# Mutating a minibinder against a halobacterial acyl-CoA thioester hydrolase

The target is an acyl-CoA thioester hydrolase from Halobacteria.

Target sequence: MSTYVTEIPVRFRDIDAMGHVNNAVYATYLEQARTAYVRDVLGADLSSIPTVLASLSLEFRRPVLLEDGSVTVEIDVPELGESSVPMTYEIRAEDGVVAEAESVQVAVDDEGSSRPISEDHRTAIESYHGL

Starting binder: GDDGRIRPTLTLTFSPEALKSGMFPNLSELVALALSVFFGDDDDDDDDVPFPSAEIFEDEDGNLKAKIILS

A model of the two together, with the target as the first chain:
Amino acid sequence: MSTYVTEIPVRFRDIDAMGHVNNAVYATYLEQARTAYVRDVLGADLSSIPTVLASLSLEFRRPVLLEDGSVTVEIDVPELGESSVPMTYEIRAEDGVVAEAESVQVAVDDEGSSRPISEDHRTAIESYHGL
Amino acid sequence: GDDGRIRPTLTLTFSPEALKSGMFPNLSELVALALSVFFGDDDDDDDDVPFPSAEIFEDEDGNLKAKIILS
């Protein structure tokens, strides 16, 4: 089972008045990581795949500082549904895990109704994570 | 299977360590985060924004949780 890992720079504009990366930006890191995942694992642009984000759970553990420089986001896919792609995440800075998350993406048709994941994408995800 | 319409749900958890480090939720910021996560893009128009509901509570382990549902 392989874990997808990508590195995301912490930018000056991410920092709030408290000197910490704004809480909302953690979700942006997850989205950037999903975009990279889809590019690297599926060979696709996330914007070209009709999906909706059905849920996101995000557990904040520690703040991220500008001095951290970057964070790494780790993505695993523990299983696949017929139409759904659950993902688990770890956001790490130099000092260790700063946040954990879970999301569920659902493949949809033009009307916004769930549809099966394409066989090409299913195969790519399964091959990558050893499913 | 059933084709249910998808109602996005955001759950935010702040561990005791996060709270001690100053990571406090603000309701308006939590709502803005939920809208950003699920709709992302569009700052120029608010006529189609779902009306969010939010529940904030502390669990038995001292985590502060916010559950936000876009309806």

All structures and binding changes described here were predicted by computation, and none was measured.

## Design 1

Arginine in place of Asp3 and tyrosine in place of Phe14 increased predicted affinity over the starting binder. Loop position 3 made no steady contact either way. On the binder's first strand, tyrosine kept the packing against target Phe60 and added a hydrogen bond to target Asn23, a plausible use for its hydroxyl, although binder Ile6 lost contact with target Val106. This became the template, the best design so far and the basis for further mutations.

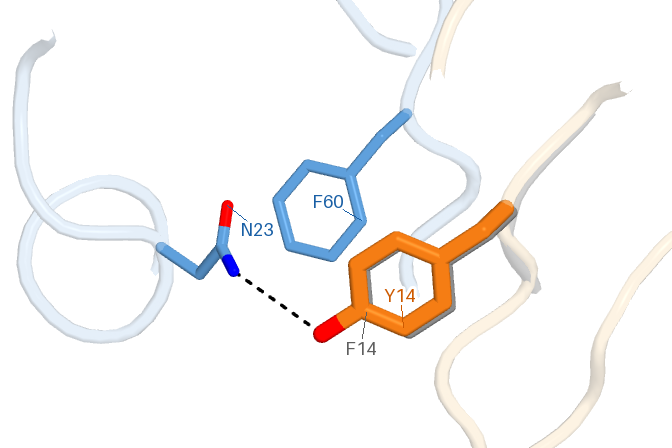
Tyrosine in place of Phe14 near target Asn23 and Phe60, with the old side chain gray, the new one orange and target residues blue. Only one of the repeated predictions is pictured each time, with dashes for its possible hydrogen bonds; a bond that most other predictions lack is treated as absent in the text.

## Design 2

With methionine in place of Thr11, glycine in place of Leu33 and tyrosine in place of Phe38, predicted affinity decreased. Strand position 11 kept its backbone hydrogen bonds to target Leu56 and Leu58. In the second helix, however, position 33 largely withdrew from target Ala24, and position 38 no longer packed against target Leu53 and Ser55, suggesting that the loss arose there.

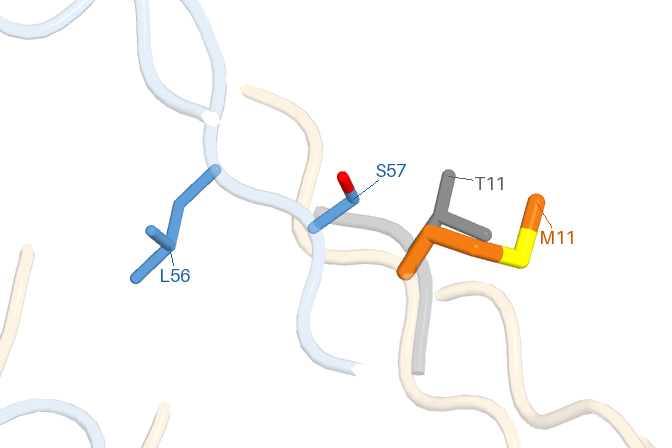
Methionine in place of Thr11, with target Leu56 and Ser57.

## Design 3

Asparagine in place of Glu17 and threonine in place of Ala18, both in the first helix, left predicted affinity about the same. Position 17 let go of target Arg62. Threonine hydrogen-bonded to the backbone of target Phe60 and Arg61 while binder Ser15 lost its bonds to Phe60, perhaps an even trade. The template stayed.

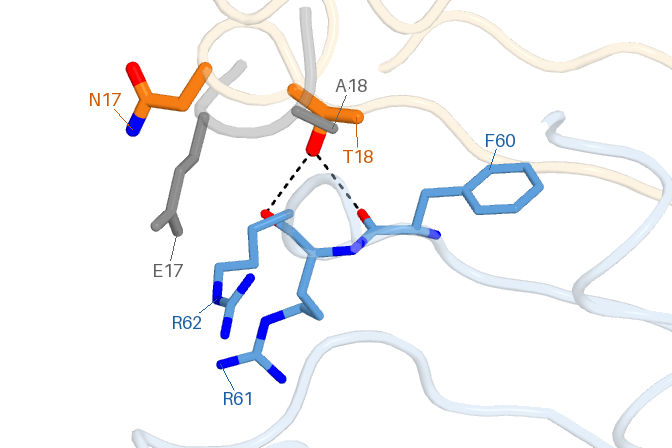
Asparagine in place of Glu17 and threonine in place of Ala18, with target Phe60, Arg61 and Arg62.

## Design 4

Tryptophan in place of Met23 and glycine in place of Leu33 sharply decreased predicted affinity, and the complex could not be modelled reliably. The loop methionine had nestled among target Tyr26, Phe60, Arg62 and Pro63. A rigid indole may not fit there, though glycine also removed the side chain that met target Ala24.

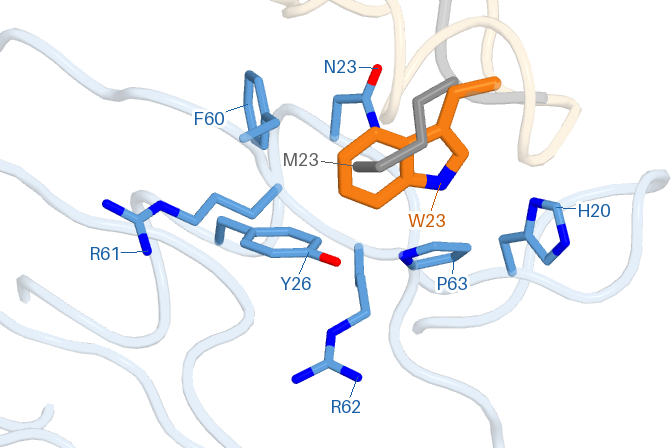
Tryptophan in place of Met23, with target Tyr26, Phe60, Arg62, Pro63 and their neighbors.

## Design 5

Predicted affinity held steady with arginine in place of Thr13 and valine in place of Ser15. On the strand, arginine added a salt bridge to target Glu59. Just beyond it, valine packed against target Glu59 and Arg61 but lacked serine's extra hydrogen bond to the target Phe60 backbone. Water competes for exposed charges, which may explain why the bridge brought no net gain. Neither mutation was kept.

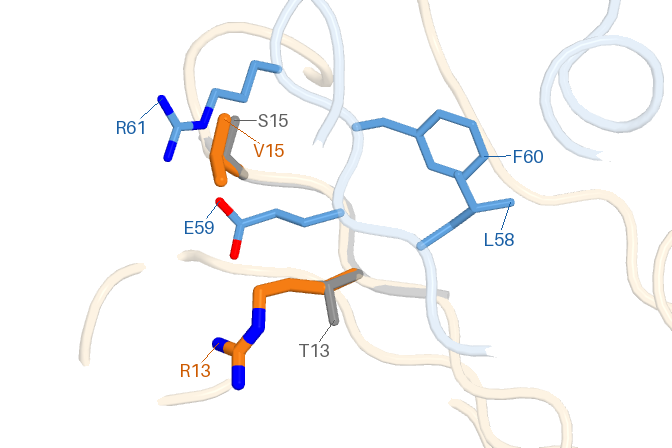
Arginine in place of Thr13 and valine in place of Ser15, with target Leu58 through Arg61.

## Design 6

Isoleucine in place of Thr11, threonine in place of Phe24 and serine in place of Phe38 decreased predicted affinity. Position 11 stopped packing against target Ser57, and position 38 left target Leu53 and Ser55. Target Asn23 lost its hydrogen bonds to binder Tyr14 and to the backbone at loop position 24. Any of these losses could have contributed.

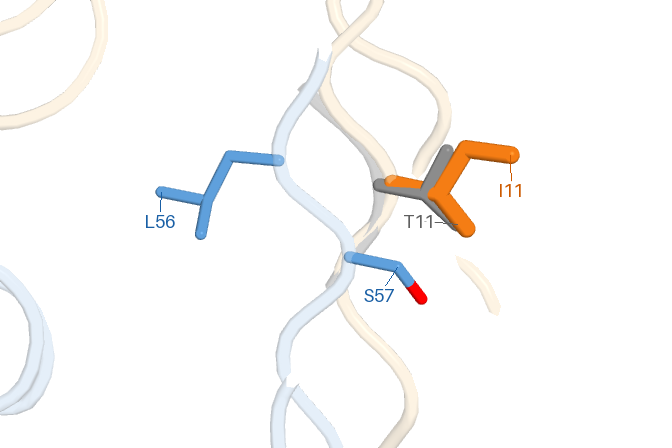
Isoleucine in place of Thr11, with target Leu56 and Ser57.

## Design 7

Serine in place of Leu10, tyrosine in place of Thr13 and tyrosine in place of Ala18 brought a large decrease in predicted affinity, leaving the binder's placement uncertain. Leu10 had covered target Leu56, a job that small, polar serine suits poorly. Ala18 had sat against target Phe60 and Arg61, where a ring might be crowded.

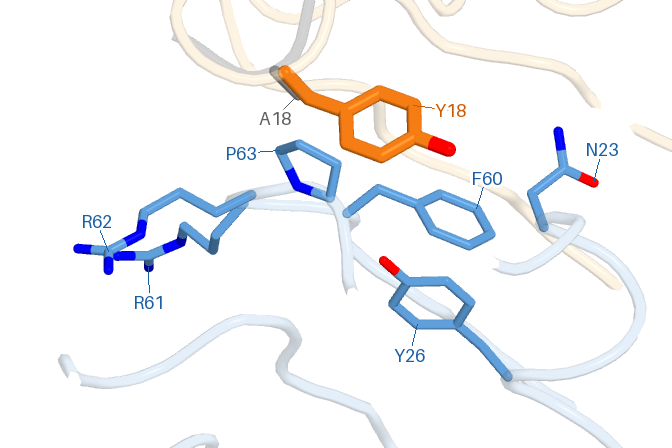
Tyrosine in place of Ala18, with target Asn23, Tyr26 and Phe60 through Pro63.

## Design 8

Predicted affinity decreased with arginine in place of Ser21 and tyrosine in place of Val37. Arginine, in the first helix, kept contact with target Pro63 but brought its positive charge close to target Arg62. Valine had only grazed the target, whereas tyrosine packed widely and hydrogen-bonded to target Arg34 and the backbone of target Ala27. Repulsion or the cost of accommodating the ring may have outweighed those additions.

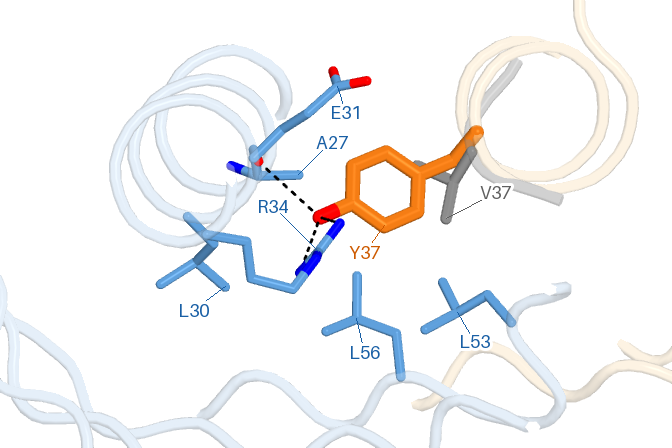
Tyrosine in place of Val37, with target Ala27, Glu31, Arg34, Leu53, Leu56 and nearby Leu30.

## Design 9

Lysine in place of Pro8 and glutamine in place of Ser21 increased predicted affinity. Early in the strand, lysine packed against target Leu53 and Ala54, which proline had only brushed. Its long aliphatic stem and freer backbone may both suit this site. Glutamine kept the contact with target Pro63 without adding charge, while binder Glu17 lost contact with target Arg62. This became the template.

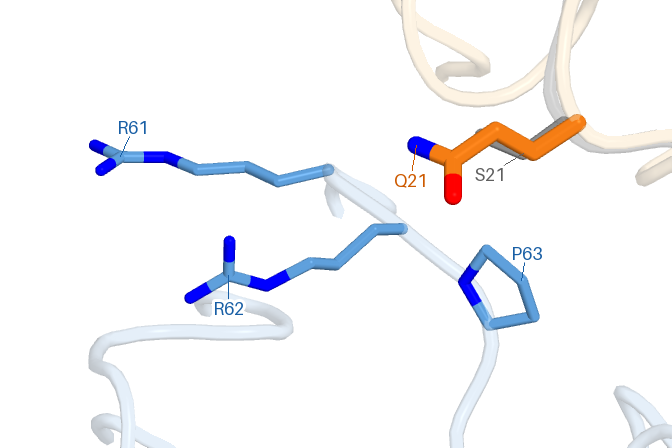
Glutamine in place of Ser21, with target Arg61, Arg62 and Pro63.

## Design 10

Three strand mutations, glutamine in place of Thr9, tryptophan in place of Leu10 and isoleucine in place of Thr13, greatly decreased predicted affinity. The backbone pairing survived and tryptophan still met target Leu56, but binder Val37 lost its hold on that residue. The bulky ring may have disturbed the helix, though the contacts hardly explain so large a drop.

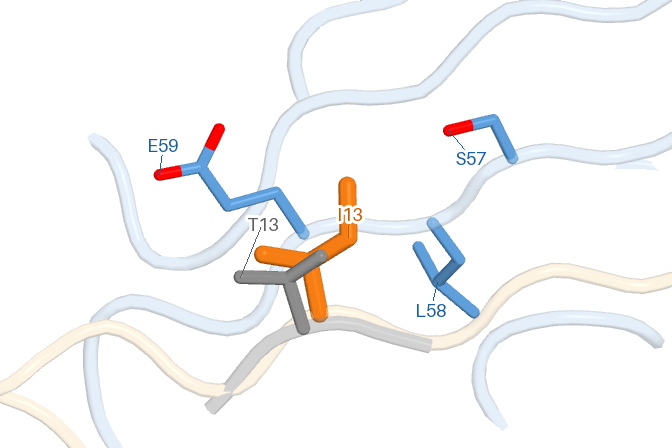
Isoleucine in place of Thr13, with target Ser57, Leu58 and Glu59.

## Design 11

Threonine in place of Ser15, arginine in place of Glu29 and alanine in place of Phe38 decreased predicted affinity steeply. Threonine preserved serine's hydrogen bonds, and loop position 29 still only skimmed target Asn22. Alanine gave up the ring's packing against target Leu53, Ala54 and Ser55, making it the likeliest cause.

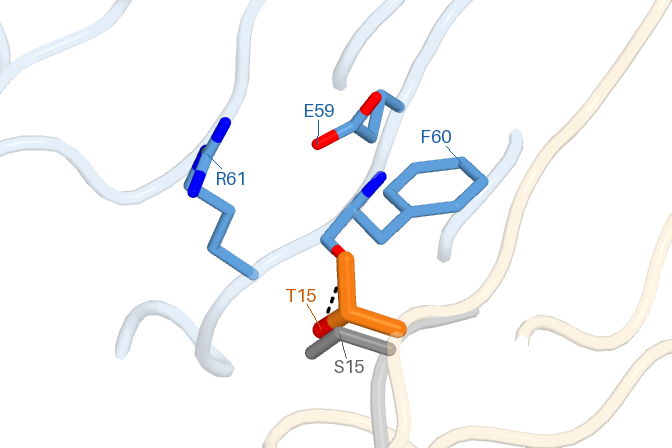
Threonine in place of Ser15, with target Glu59, Phe60 and Arg61.

## Design 12

With asparagine in place of Asp2, histidine in place of Glu29 and glutamate in place of Ala32, predicted affinity increased. Position 2, previously free, formed a backbone hydrogen bond with target Ser113. Neither His29 nor Glu32, in the second helix, made steady contact. Removing negative charge at positions 2 and 29 may have helped against this acidic target, but the contacts explain little. All three mutations entered the template.

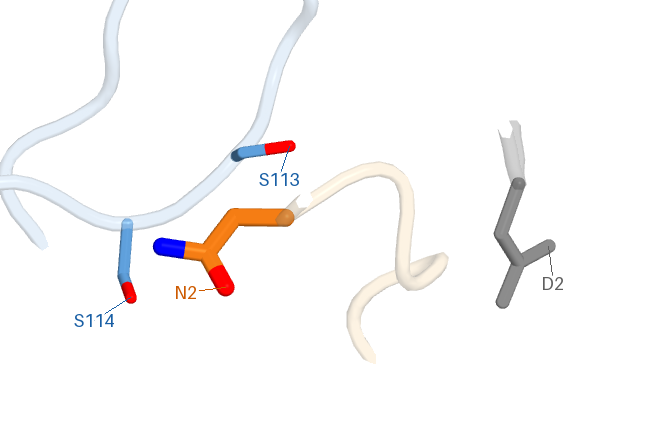
Asparagine in place of Asp2 near target Ser113 and Ser114, with the old binder laid onto the new pose.

## Design 13

A large decrease in predicted affinity followed glutamate in place of Ser28 and alanine in place of Val37. Loop position 28 had no steady contact before or after. Alanine lost valine's packing against target Leu56, probably leaving a hydrophobic gap, although the added charge may also have mattered.

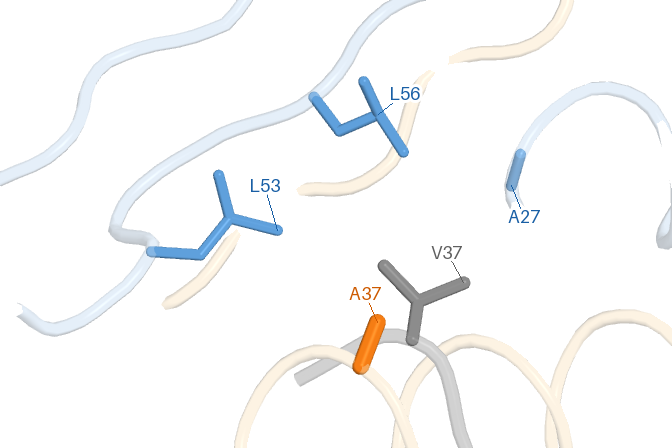
Alanine in place of Val37, with target Ala27, Leu53 and Leu56.

## Design 14

Threonine in place of Ser15 and lysine in place of Phe24 left predicted affinity essentially unchanged. Threonine again kept the bonds to target Phe60 and packed against target Glu59, while position 24 remained at the fringe of target Asn23. The template stayed, but this tolerance pointed away from threonine as the cause in design 11.

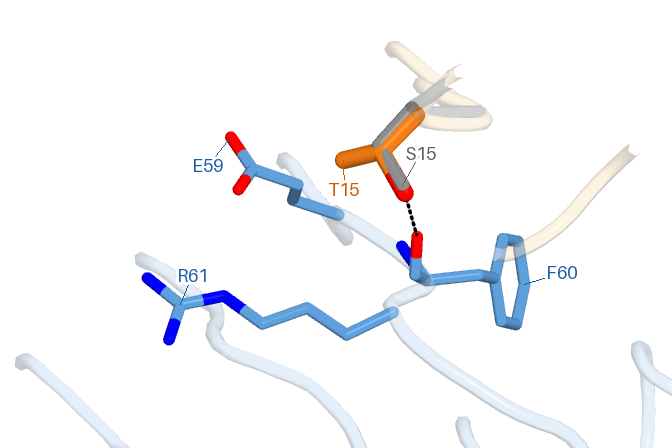
Threonine in place of Ser15, beside target Glu59 through Arg61.

## Design 15

Predicted affinity scarcely moved with proline in place of Arg7 and alanine in place of Asp41. Both sat in loops, with position 7 just grazing target Ala54 and position 41 making no steady contact. Binder Ile6 lost its packing against Ala54 at no evident cost. Neither mutation was retained.

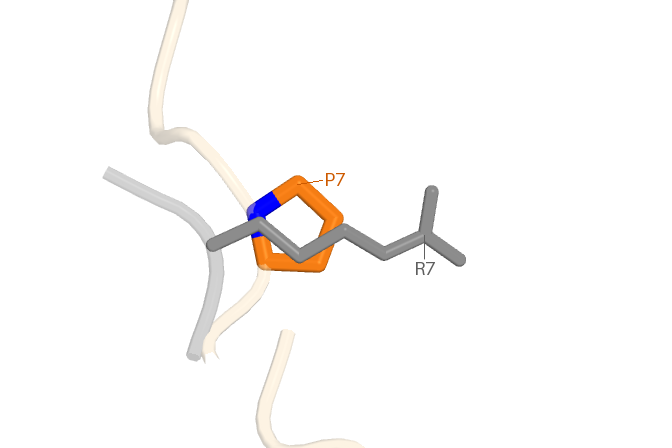
Proline in place of Arg7, with no target residue close enough to draw.

## Design 16

Alanine in place of Leu33 and alanine in place of Asp41 decreased predicted affinity. Position 33 still met target Ala24, but binder Lys8 slipped off target Ala54. Because Ala41 had been tolerated in design 15, the shortened helix side chain was the likelier cause, perhaps by burying less surface.

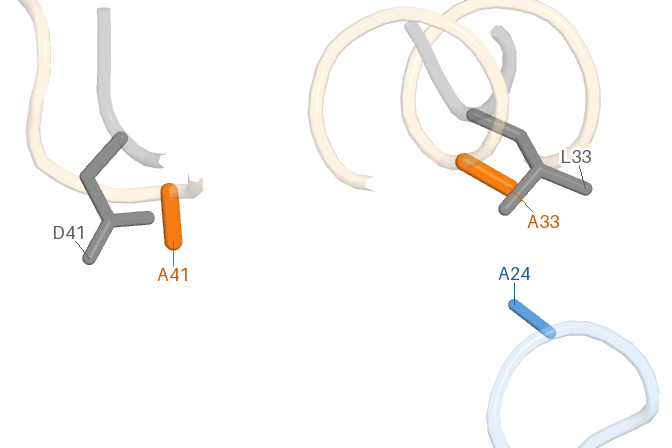
Alanine in place of Leu33 and of Asp41, with target Ala24.

## Design 17

Tryptophan in place of Asn2 and glycine in place of Phe38 greatly decreased predicted affinity. The bond to target Ser113 disappeared, as did position 38's packing against target Leu53 and Ser55. New contacts, including a hydrogen bond from binder Glu32 to target Asn22, did not compensate. Besides removing the ring, glycine may have loosened the helix.

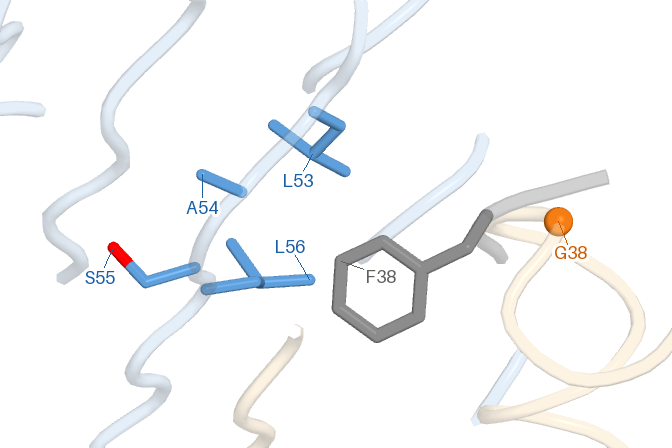
Glycine in place of Phe38, with target Leu53 through Leu56.

## Design 18

Predicted affinity decreased sharply with alanine in place of Lys8 and serine in place of Thr9. Serine kept the backbone bonds to target Ala54 and Leu56, but alanine lost most of lysine's contact with target Leu53 and Ala54. Length at position 8 probably mattered, though serine also favors strands less than threonine does.

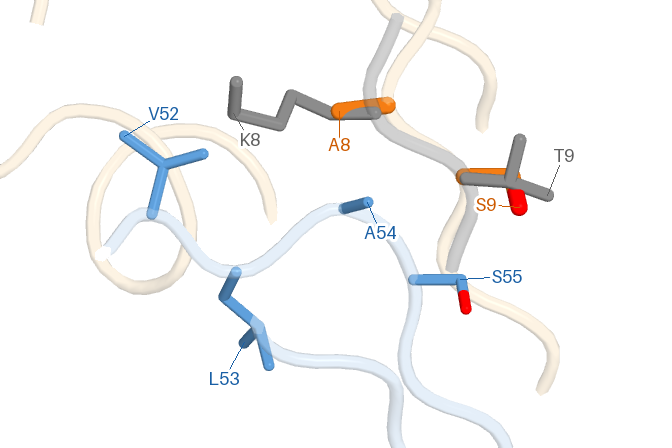
Alanine in place of Lys8 and serine in place of Thr9, with target Val52 through Ser55.

## Design 19

Serine in place of Tyr14 and phenylalanine in place of Ala18 produced a large decrease in predicted affinity. Serine lost the hydrogen bond to target Asn23 and most contact with target Phe60. Phenylalanine reached target Asn23, Arg62 and Pro63, while binder Met23 lost target Tyr26. A ring at position 18 apparently could not substitute for one at 14, and may have crowded the methionine.

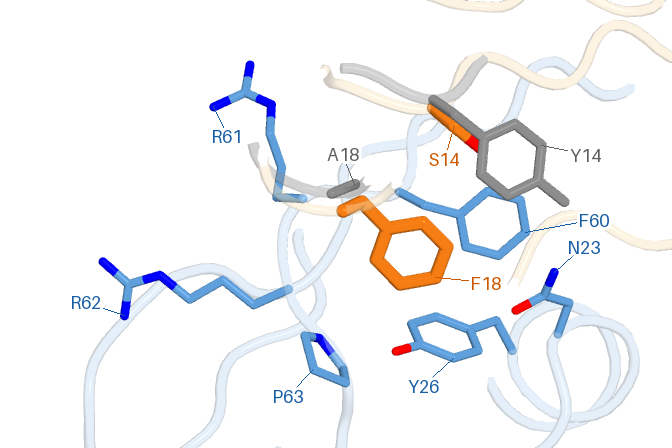
Serine in place of Tyr14 and phenylalanine in place of Ala18, with target Asn23, Tyr26 and Phe60 through Pro63.

## What the predictions favor

Design 12 was the best overall, with a confidently modelled interface and much higher predicted affinity than the starting binder. It carried Asn2, Arg3, Lys8, Tyr14, Gln21, His29 and Glu32.

Final binder: GNRGRIRKTLTLTYSPEALKQGMFPNLSHLVELALSVFFGDDDDDDDDVPFPSAEIFEDEDGNLKAKIILS

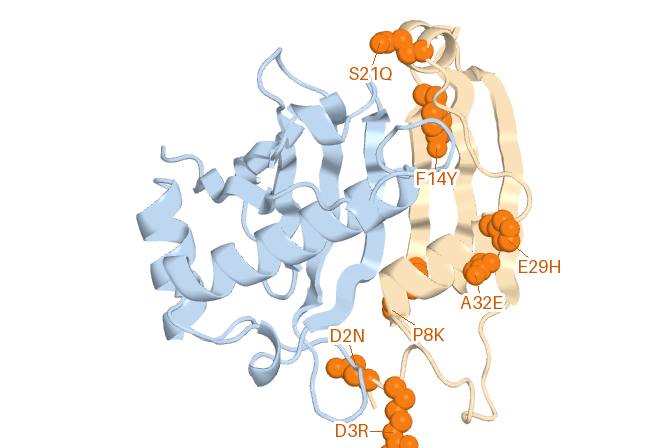
The final complex, with the target pale blue, the binder pale orange and side chains that differ from the start as orange spheres.

The predictions favor a binder strand that pairs, through the backbone at positions 9, 11, 13 and 15, with target Ala54, Leu56, Leu58 and Phe60. Along it, the favored side chains are a long one at 8 against target Leu53 and Ala54, leucines at 10 and 12 against target Leu56, Leu58 and Phe60, and tyrosine at 14 spanning target Phe60 and Asn23. Near target Phe60 through Pro63, they favor a small residue at binder position 18, a neutral one at 21 and flexible methionine at 23. The second helix does best with hydrophobic Leu33, Val37 and Phe38, which cover target Ala24, Leu56 and Leu53.

Changes to avoid include shrinking those helix residues, swapping in tyrosine at 37 or 38, placing large rings at 10, 18 or 23, and putting positive charge beside target Arg62. Because mutations came in groups, these preferences remain inferences about each position.